# Binder variants against an Alistipes zinc-dependent hydrolase

The target is an Alistipes protein from the group of Zn-dependent hydrolases that includes the glyoxylases.

Target sequence: MKKILWIVSLLAGSGVFGAQGAAALLKGEVKTYDMDGFRLHVYLTQDALGDATTVVEGRDGLVILEMPLFKENLKEFAGYLKGLGKPVVKVVADYHVGGVADYAPGQVVLVEGMSEFAKGAVYGGMLEGFKAAFGDAIDLREHAGHEEVPAEGRRIWAGVAFDFSRGASSDFPASSVVIGGRVCYTHFAPAKAHLSPLQITGPEAVDAQLAALKAAAASGCTLFVGGHGAPATPAEVEFQIAYLEKLKSLVAENADAGALAAALSAAWPGLPGDPAALAAVLYR

Starting minibinder sequence: GQIDYSQEEVDAVYNMWAKIVSKELNETLESVLHKSKLEQPNALFEKFQVLGIFLTAYMQDRKFSDDDVYEVYSRLGDILREVLSKVK

This is the structural model for those sequences.
């Protein structure tokens, strides 16, 4: 009875939903990959944050990296997970601590240092901004507890290896994760775009991100996923390495943010992103 | 060490940054309204997040407490909420 009513309500159309259409616009999509020994699912939330959630489907269980924050995504994603028919072994809140309130302490995993970082001004200020912008649409409930893992080390969950290593030194104190030796998880999925000022937060971040991208390139992985953005290939990693190397020479050649922004646009005509915002952060 | 600023000093930071945030978000809104609405709400939030990087750096360099950063950031978020309401 309840399942049938839920399905019928979901199919009844936009006029029945009370959320003024906003909930329907946040509907996500899933991309799947067979990785020879496990299956990977990437849930692209299509929310205002550009969040992506990775599901590692082992033989007997699921490991989730970075739960959605928006309530409508959490509800839809729970239905997707139920359809997989396997228990959730671990929920890793790597770079993003949220959406895990319904999981038991033994299921939730944080990287050592992230709980303290999430209470600091950078992350805490960002959460206050989310609260102001999105209100009741996001799930800000505290989780009951968690286990911590070192930023570097190996874990075996659901029969799959998870190799943690420190991410970019300029980023949150969380980890990149190599999954089953074939999938590389990072804060931002690499893309053929101007790098985000949220990833390149100042001049010190350029070398830090370049080092992290070179480590990703050297990992031997064939698929690159993130807490933000669509799944990528080694081609996007190579693009971003070349981008950052060119950016370094352009910074040396240009005296101000306006000149740098123009040079970036000229170097990659029509490339997605916001080179002016990136340039502003580099000269702040 | 963080400095224990008065509420008047915290309000002064808010007032200065509210002018900056309001200007930048309204300029971004005008750009958004000239383009397809399918991708536009993210541009406003991304601009706000970038301004938040600058705000946090500004306040940390002057040794404001984390609680003061939270207060100013939250109050600036009300401007974002108002601007976002104009996209629909």
């Amino acid at each position: 009875m309840k399942k049938i009513l839920w399905i019928v309500s979901l199919l009844a159309g936009s006029g029945v939903f009370g959320a003024q259409g906003a909930a329907a616009l946040l509907k996500g999509e899933v991309k799947t990959y067979d990785m020879d020994g496990f299956r990977l699912h990437v849930y692209l939330t299509q929310d205002a944050l550009g969040d992506a959630t990775t599901v590692v489907e082992g033989r007997d269980g699921l490991v989730i990296l970075e739960m959605p924050l928006f309530k409508e995504n959490l509800k839809e994603f729970a239905g997707y997970l139920k359809g997989l028919g396997k228990p959730v072994v671990k929920v890793v809140a790597d770079y993003h601590v949220g959406g895990v309130a319904d999981y038991a302490p033994g299921q939730v995993v944080l990287v050592e240092g992230m709980s303290e970082f999430a209470k600091g001004a950078v992350y805490g200020g960002m959460l206050e901004g989310f609260k102001a912008a999105f209100g009741d649409a996001i799930d800000l409930r505290e989780h009951a507890g968690h286990e911590e893992v070192p930023a570097e080390g190996r874990r075996i969950w659901a029969g799959v290896a998870f190799d943690f290593s420190r991410g970019a030194s300029s980023d949150f104190p969380a980890s990149s994760v190599v999954i089953g030796g074939r999938v590389c998880y990072t804060h931002f999925a690499p893309a053929k775009a101007h790098l985000s000022p949220l990833q390149i937060t100042g001049p010190e971040a350029v070398d830090a991100q370049l080092a992290a991208l070179k480590a990703a390139a050297a990992s031997g992985c064939t698929l690159f996923v993130g807490g933000h953005g669509a799944p990528a290939t080694p081609a996007e990693v190579e693009f971003q390495i070349a981008y950052l190397e060119k950016l370094k020479s352009l910074v040396a050649e240009n005296a101000d943010a306006g000149a740098l922004a123009a040079a970036l646009s000229a170097a990659w005509p029509g490339l997605p992103g916001d080179p002016a915002a990136l340039a502003a952060v580099l000269y702040r | 060490g963080q400095i224990d600023y008065s509420q008047e000093e915290v309000d002064a930071v808010y007032n200065m940054w509210a002018k900056i945030v309001s200007k930048e978000l309204n300029e971004t809104l005008e750009s958004v309204l000239h383009k397809s609405k399918l991708e536009q709400p993210n541009a406003l939030f991304e601009k706000f997040q970038v301004l938040g990087i600058f705000l946090t750096a500004y306040m940390q360099d002057r040794k404001f407490s984390d609680d003061d950063v939270y207060e100013v950031y939250s109050r600036l978020g009300d401007i974002l909420r108002e601007v976002l309401s104009k996209v629909k």

All structures and binding effects described here are computed rather than measured, and may be mistaken.

## 1. A57R and Y73F

The binder mutant combining A57R and Y73F scores far below the starting sequence, which remains the working design. Originally, A57 in helix 2 just grazes target R284, while Y73 in helix 3 lies against target G125, M126 and G129. The mutant cannot be placed reliably on the target. An arginine near R284 may cause charge repulsion, but its effect cannot be separated from the loss of the tyrosine hydroxyl.

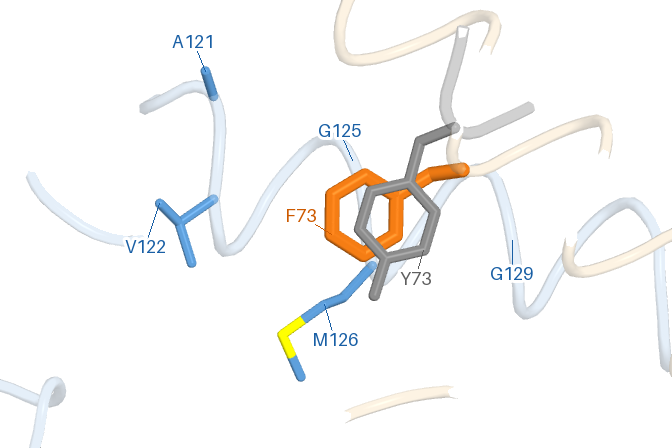
Y73F, with the old side chain gray, the new one orange, and target A121, V122, G125, M126 and G129 blue. Throughout, dashed lines are the polar contacts of just the one model drawn; only those that persist from model to model count as bonds in the text.

## 2. Q49M and R81I

Together, Q49M and R81I are predicted to weaken binding greatly, and neither is kept. In the working design, Q49 of helix 2 meets target L198, and R81 of helix 3 hydrogen-bonds to the backbone of target K131 and A132. An isoleucine side chain cannot make those bonds. That is a plausible cost, although the mutant yields no dependable complex and either mutation could be responsible.

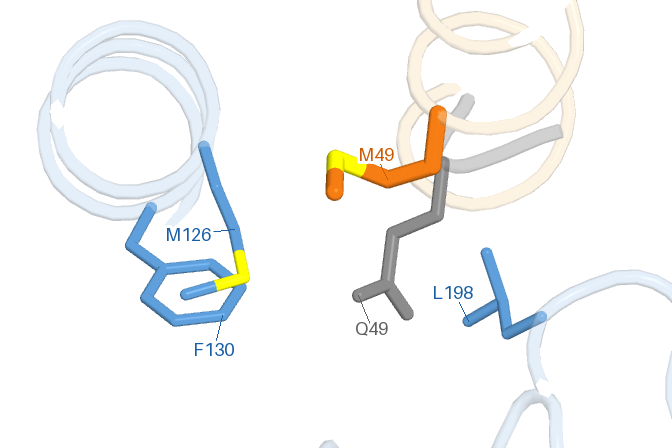
Q49M beside target M126, F130 and L198.

## 3. Y73T

The single mutant Y73T underperforms the working design in silico and is set aside. Tyrosine reaches across to the target helix bearing G125, M126 and G129, whereas with threonine the binder's placement becomes uncertain. The short, β-branched side chain may fall short of that surface, and it is also less suited to a helix.

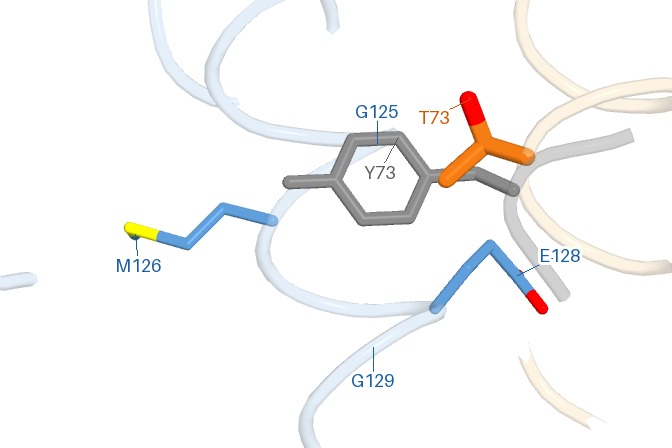
Y73T opposite target G125, M126, E128 and G129.

## 4. N42K

With N42K, predicted binding is essentially unchanged, and the working design keeps its asparagine. N42, in helix 2, rests against target loop residue A48, while the lysine only skims D47 and A48. A positive charge near the acidic D47 brings no evident benefit, perhaps because the contact is so light.

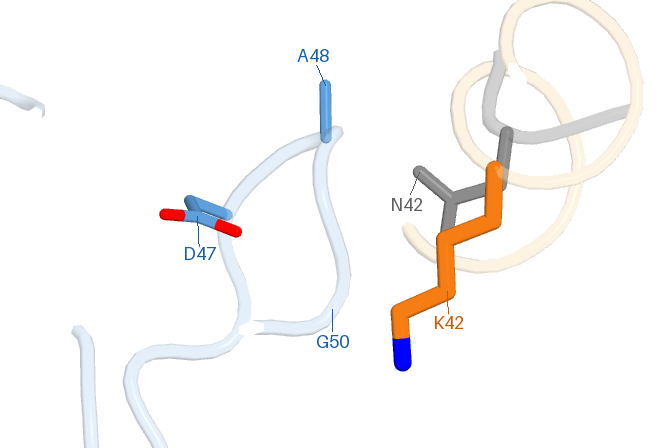
N42K near target D47, A48 and G50.

## 5. F54M and R81P

The modelled interface deteriorates sharply with F54M and R81P, so both are dropped. The ring of binder F54, in helix 2, contacts target A280, V281 and R284, but the mutant has no trustworthy bound arrangement to compare. Proline cannot reproduce the hydrogen bonds from R81 to the target backbone and is likely to distort helix 3. Any added cost of the methionine is unresolved.

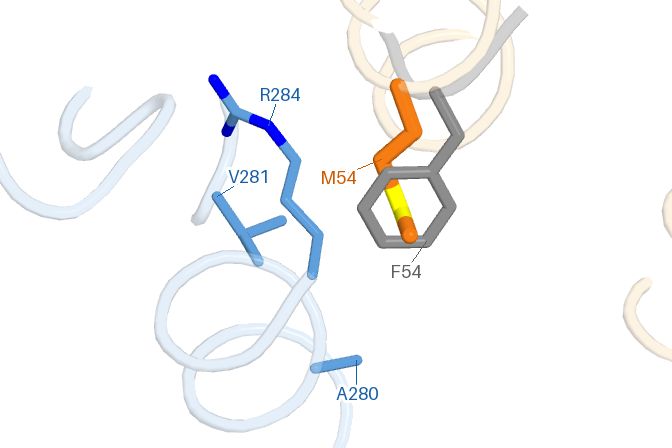
F54M alongside target A280, V281 and R284.

## 6. F54Y and R81I

Pairing F54Y with R81I gives a mutant that scores far below the working design and is discarded. Tyrosine preserves the aromatic ring that faces target V281 and R284, yet the binding geometry is again uncertain. All three mutants lacking R81 fare badly, which suggests that its hydrogen bonds or its helix-forming tendency matter. Each carries a second mutation, however, so the evidence is indirect.

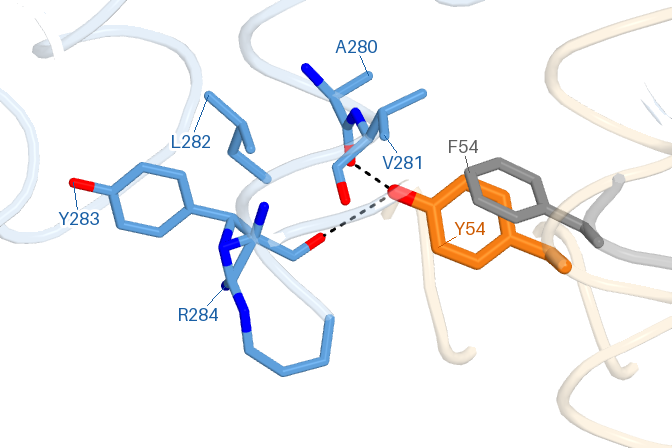
F54Y with the target segment from A280 to R284.

## 7. Y73M

Y73M is predicted to strengthen binding greatly, and this mutant becomes the working design. Methionine retains the contacts with target G125 and M126 but gives up G129. Elsewhere, binder F48 now settles against target M126 and G129, and binder E46 reaches target L198, while binder N42 loses its packing against target A48.

Glycines leave a shallow patch on a helix that a partner can approach closely. Methionine, slimmer than tyrosine and longer than threonine, may fit this patch while leaving room for helix 2 to engage as well.

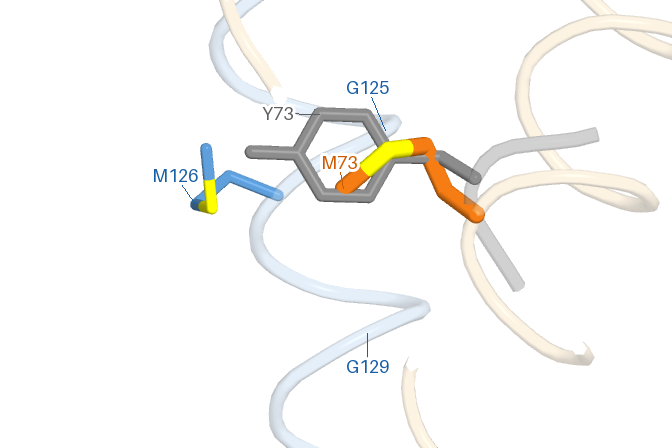
Y73M facing target G125, M126 and G129.

## 8. F48E and D78L

The mutant carrying F48E and D78L underperforms the new working design by a wide margin in silico and is not retained. Binder F48 covers target M126 and G129, whereas glutamate finds no lasting partner. In helix 3, leucine at 78 makes fuller contact with target A132 than aspartate does. The binder also shifts, separating its Q49 from target M126 and F130, and its T56 from target A121. Replacing a ring with a charge at a nonpolar patch is the likelier cause, though it is not tested alone.

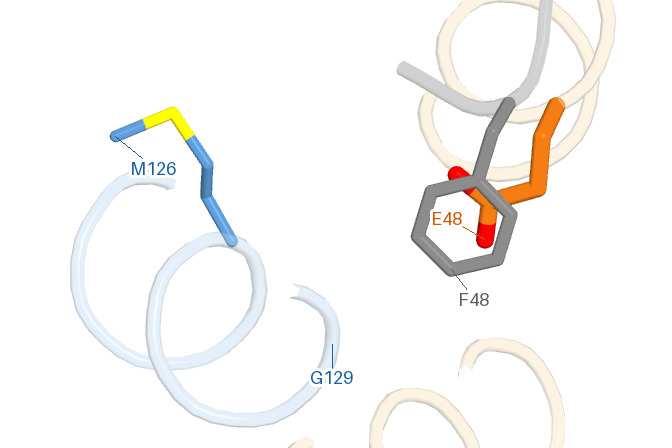
F48E next to target M126 and G129.

## 9. Q49T

Q49T scores about level with the working design, which keeps glutamine. Threonine still contacts target M126 and L198 but no longer reaches F130. Binder F48 picks up that target ring, while binder F45 loses contact with target F134. The hydrophobic cluster appears able to redistribute its contacts around a shorter residue.

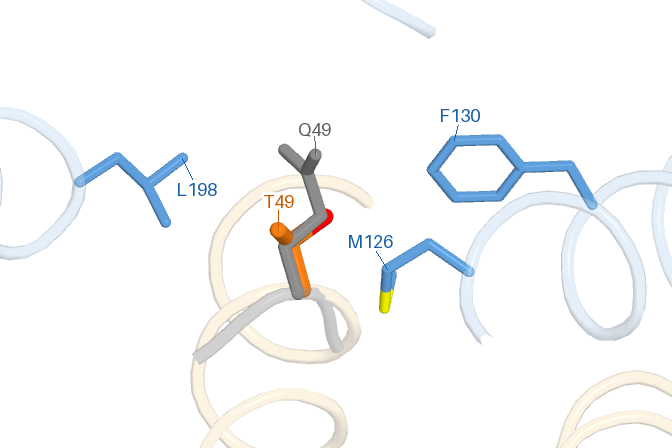
Q49T among target M126, F130 and L198.

## 10. F54D and G77A

Introducing F54D with G77A is predicted to weaken binding severely, and the working design stands. Binder F54 lies against target V281 and R284, and G77 in helix 3 sits just within reach of target G129, A132 and A133. No reliable complex emerges for the mutant. Either the loss of the ring or the extra methyl group between the helices could account for this.

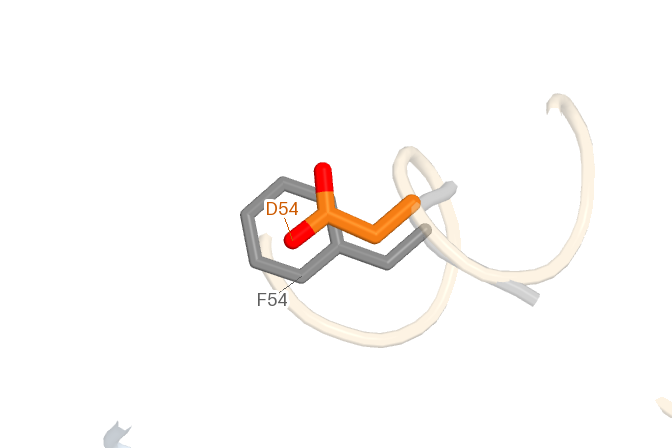
F54D, with the old binder laid onto the new pose and no target residue close enough to draw.

## 11. G77A

With G77A alone, the modelled interface deteriorates markedly, so glycine stays. The alanine contacts target E128 instead of lying near G129, A132 and A133. Binder E46 loses its hydrogen bond to target S196 and its contact with P197, and binder F48 leaves target M126. New contacts from binder N42, F45 and Y70 to target A48, G129 and E128, respectively, do not compensate.

Glycine probably permits a close approach that even one methyl group disturbs. This mutation could by itself explain the preceding result.

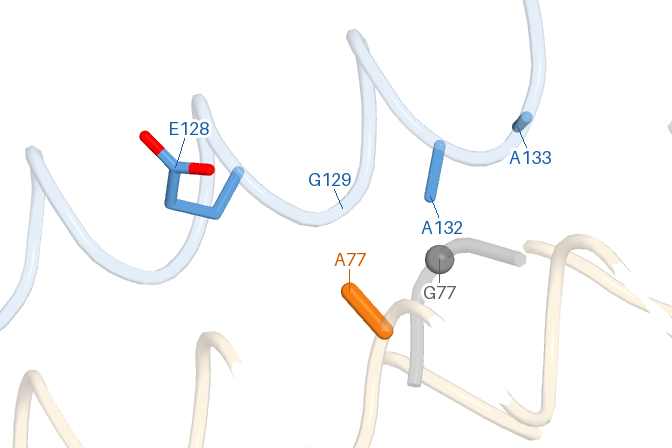
G77A across from target E128, G129, A132 and A133.

## 12. P41V and M73A

The combination of P41V and M73A scores far below the working design and is rejected. In helix 2, valine sits more fully against target A48 than proline does. Alanine at 73 keeps target G125 but cannot reach M126. Binder F48 also loses M126, and binder L84 loses target F134, although binder Y70 gains a hydrogen bond to the backbone of target G120. Reduced coverage of M126 seems the main cost, but a contribution from P41V cannot be excluded.

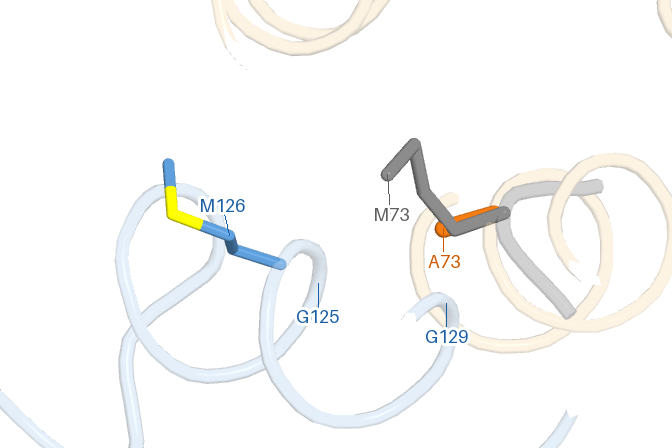
M73A beside target G125, M126 and G129.

## 13. V69L and Y70N

Mutating two neighbours in helix 3, V69L and Y70N, makes the binder underperform heavily in silico, and neither change is adopted. Leucine preserves the contact with target A121. Y70 hydrogen-bonds to the backbone of target K119 and lies along G124, G125 and E128; the shorter asparagine bonds to the G125 backbone instead and still meets E128. Binder T56 loses target A121 and V122. Position 70 may need length to hold this end of the target helix, although the larger leucine could also disturb the fit.

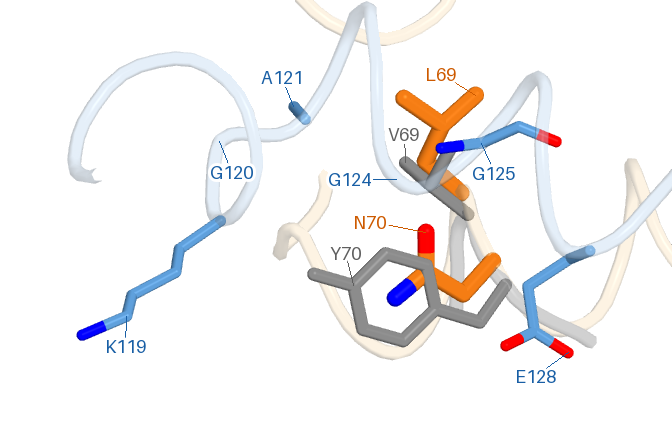
Y70N and V69L with target K119, G120, A121, G124, G125 and E128.

## 14. L38K

L38K leaves predicted binding much the same and is not carried forward. Leucine in helix 2 rests on target loop residue Q46, which the lysine only brushes. This contact appears to contribute little.

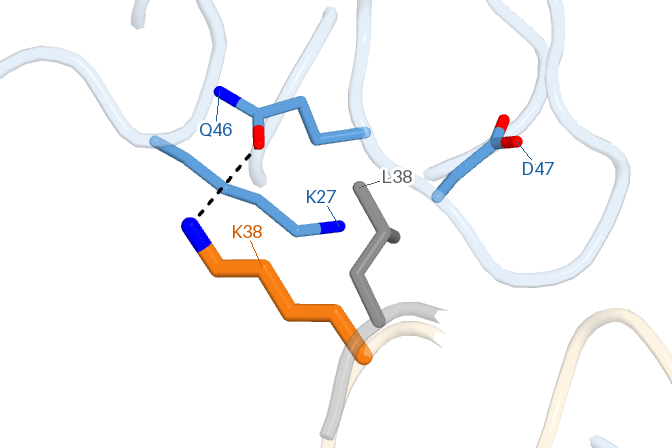
L38K near target K27, Q46 and D47.

## 15. I53L and Y70K

With I53L and Y70K the modelled interface improves, and both mutations join Y73M in the working design. In helix 2, I53 makes only glancing contact with target M126 and L198, whereas leucine sits against target T201. Lysine at 70 keeps the hydrogen bond to the target K119 backbone and the contacts with G124 and E128, giving up G125.

Lysine has the reach that asparagine lacks, and its charge may complement E128, though no salt bridge is seen. Leucine may suit both the helix and the local surface better. The gain cannot be assigned to either alone.

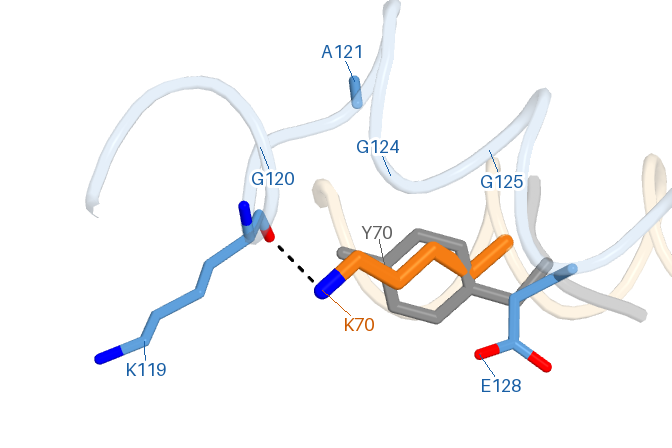
Y70K alongside target K119, G120, A121, G124, G125 and E128.

## 16. P41Q and F54D

The mutant with P41Q and F54D scores on a par with the working design, which is left unchanged. Glutamine makes fuller contact with target A48 than proline does. Aspartate loses the ring's contact with target V281 but stays against R284 and forms a salt bridge with it. Binder L53 meanwhile moves from target T201 to M126. The ion pair may offset the lost nonpolar contact. Although the background differs, this tolerance also points to G77A as the main liability in mutant 10.

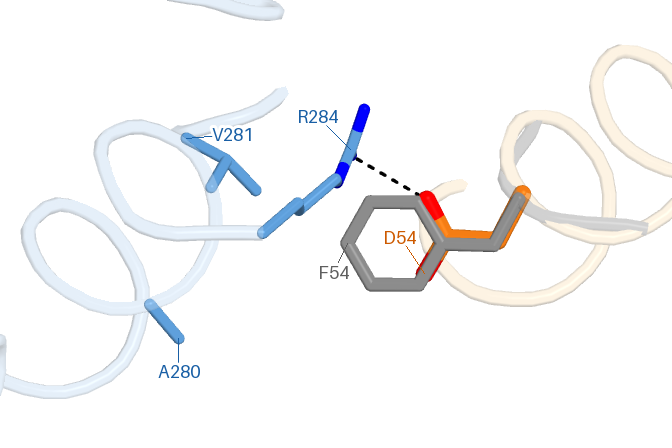
F54D facing target A280, V281 and R284.

## The final design and what the target favors

The best design overall is mutant 15, which carries I53L, Y70K and Y73M. It scores far above the start, and its interface is predicted with confidence.

Final sequence: GQIDYSQEEVDAVYNMWAKIVSKELNETLESVLHKSKLEQPNALFEKFQVLGLFLTAYMQDRKFSDDDVKEVMSRLGDILREVLSKVK

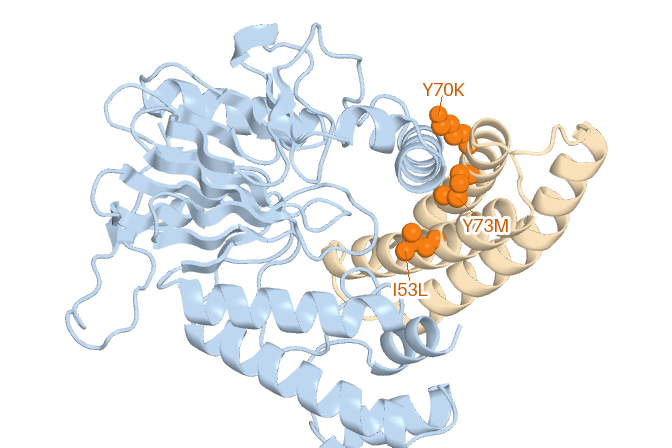
The final complex, with the target pale blue, the binder pale orange, and side chains that differ from the start as orange spheres.

The predictions favor a binder that fits closely along the glycine- and alanine-rich target helix from A121 to F134. On binder helix 3, the clearest preferences are a long, flexible, nonpolar methionine at 73 and glycine at 77. On either side, long hydrogen-bond donors, K70 and R81, reach the target backbone, although support for both comes from paired mutations.

Binder helix 2 supplies aromatic rings: F45 for target L49, F130 and F134, and F48 for target M126 and G129. Binder E46, Q49, V50 and L53 engage the target loop from S196 to T201, with threonine tolerated at 49. Position 54 can meet target R284 with a phenyl ring or, at least alongside P41Q, a carboxylate. Binder positions 38 and 42 accept lysine with little predicted effect.

The predictions disfavor even a methyl group at 77, and tyrosine or threonine at 73. Less directly, the double mutants argue against alanine at 73, a negative charge at 48, a short side chain at 70, and isoleucine or proline at 81.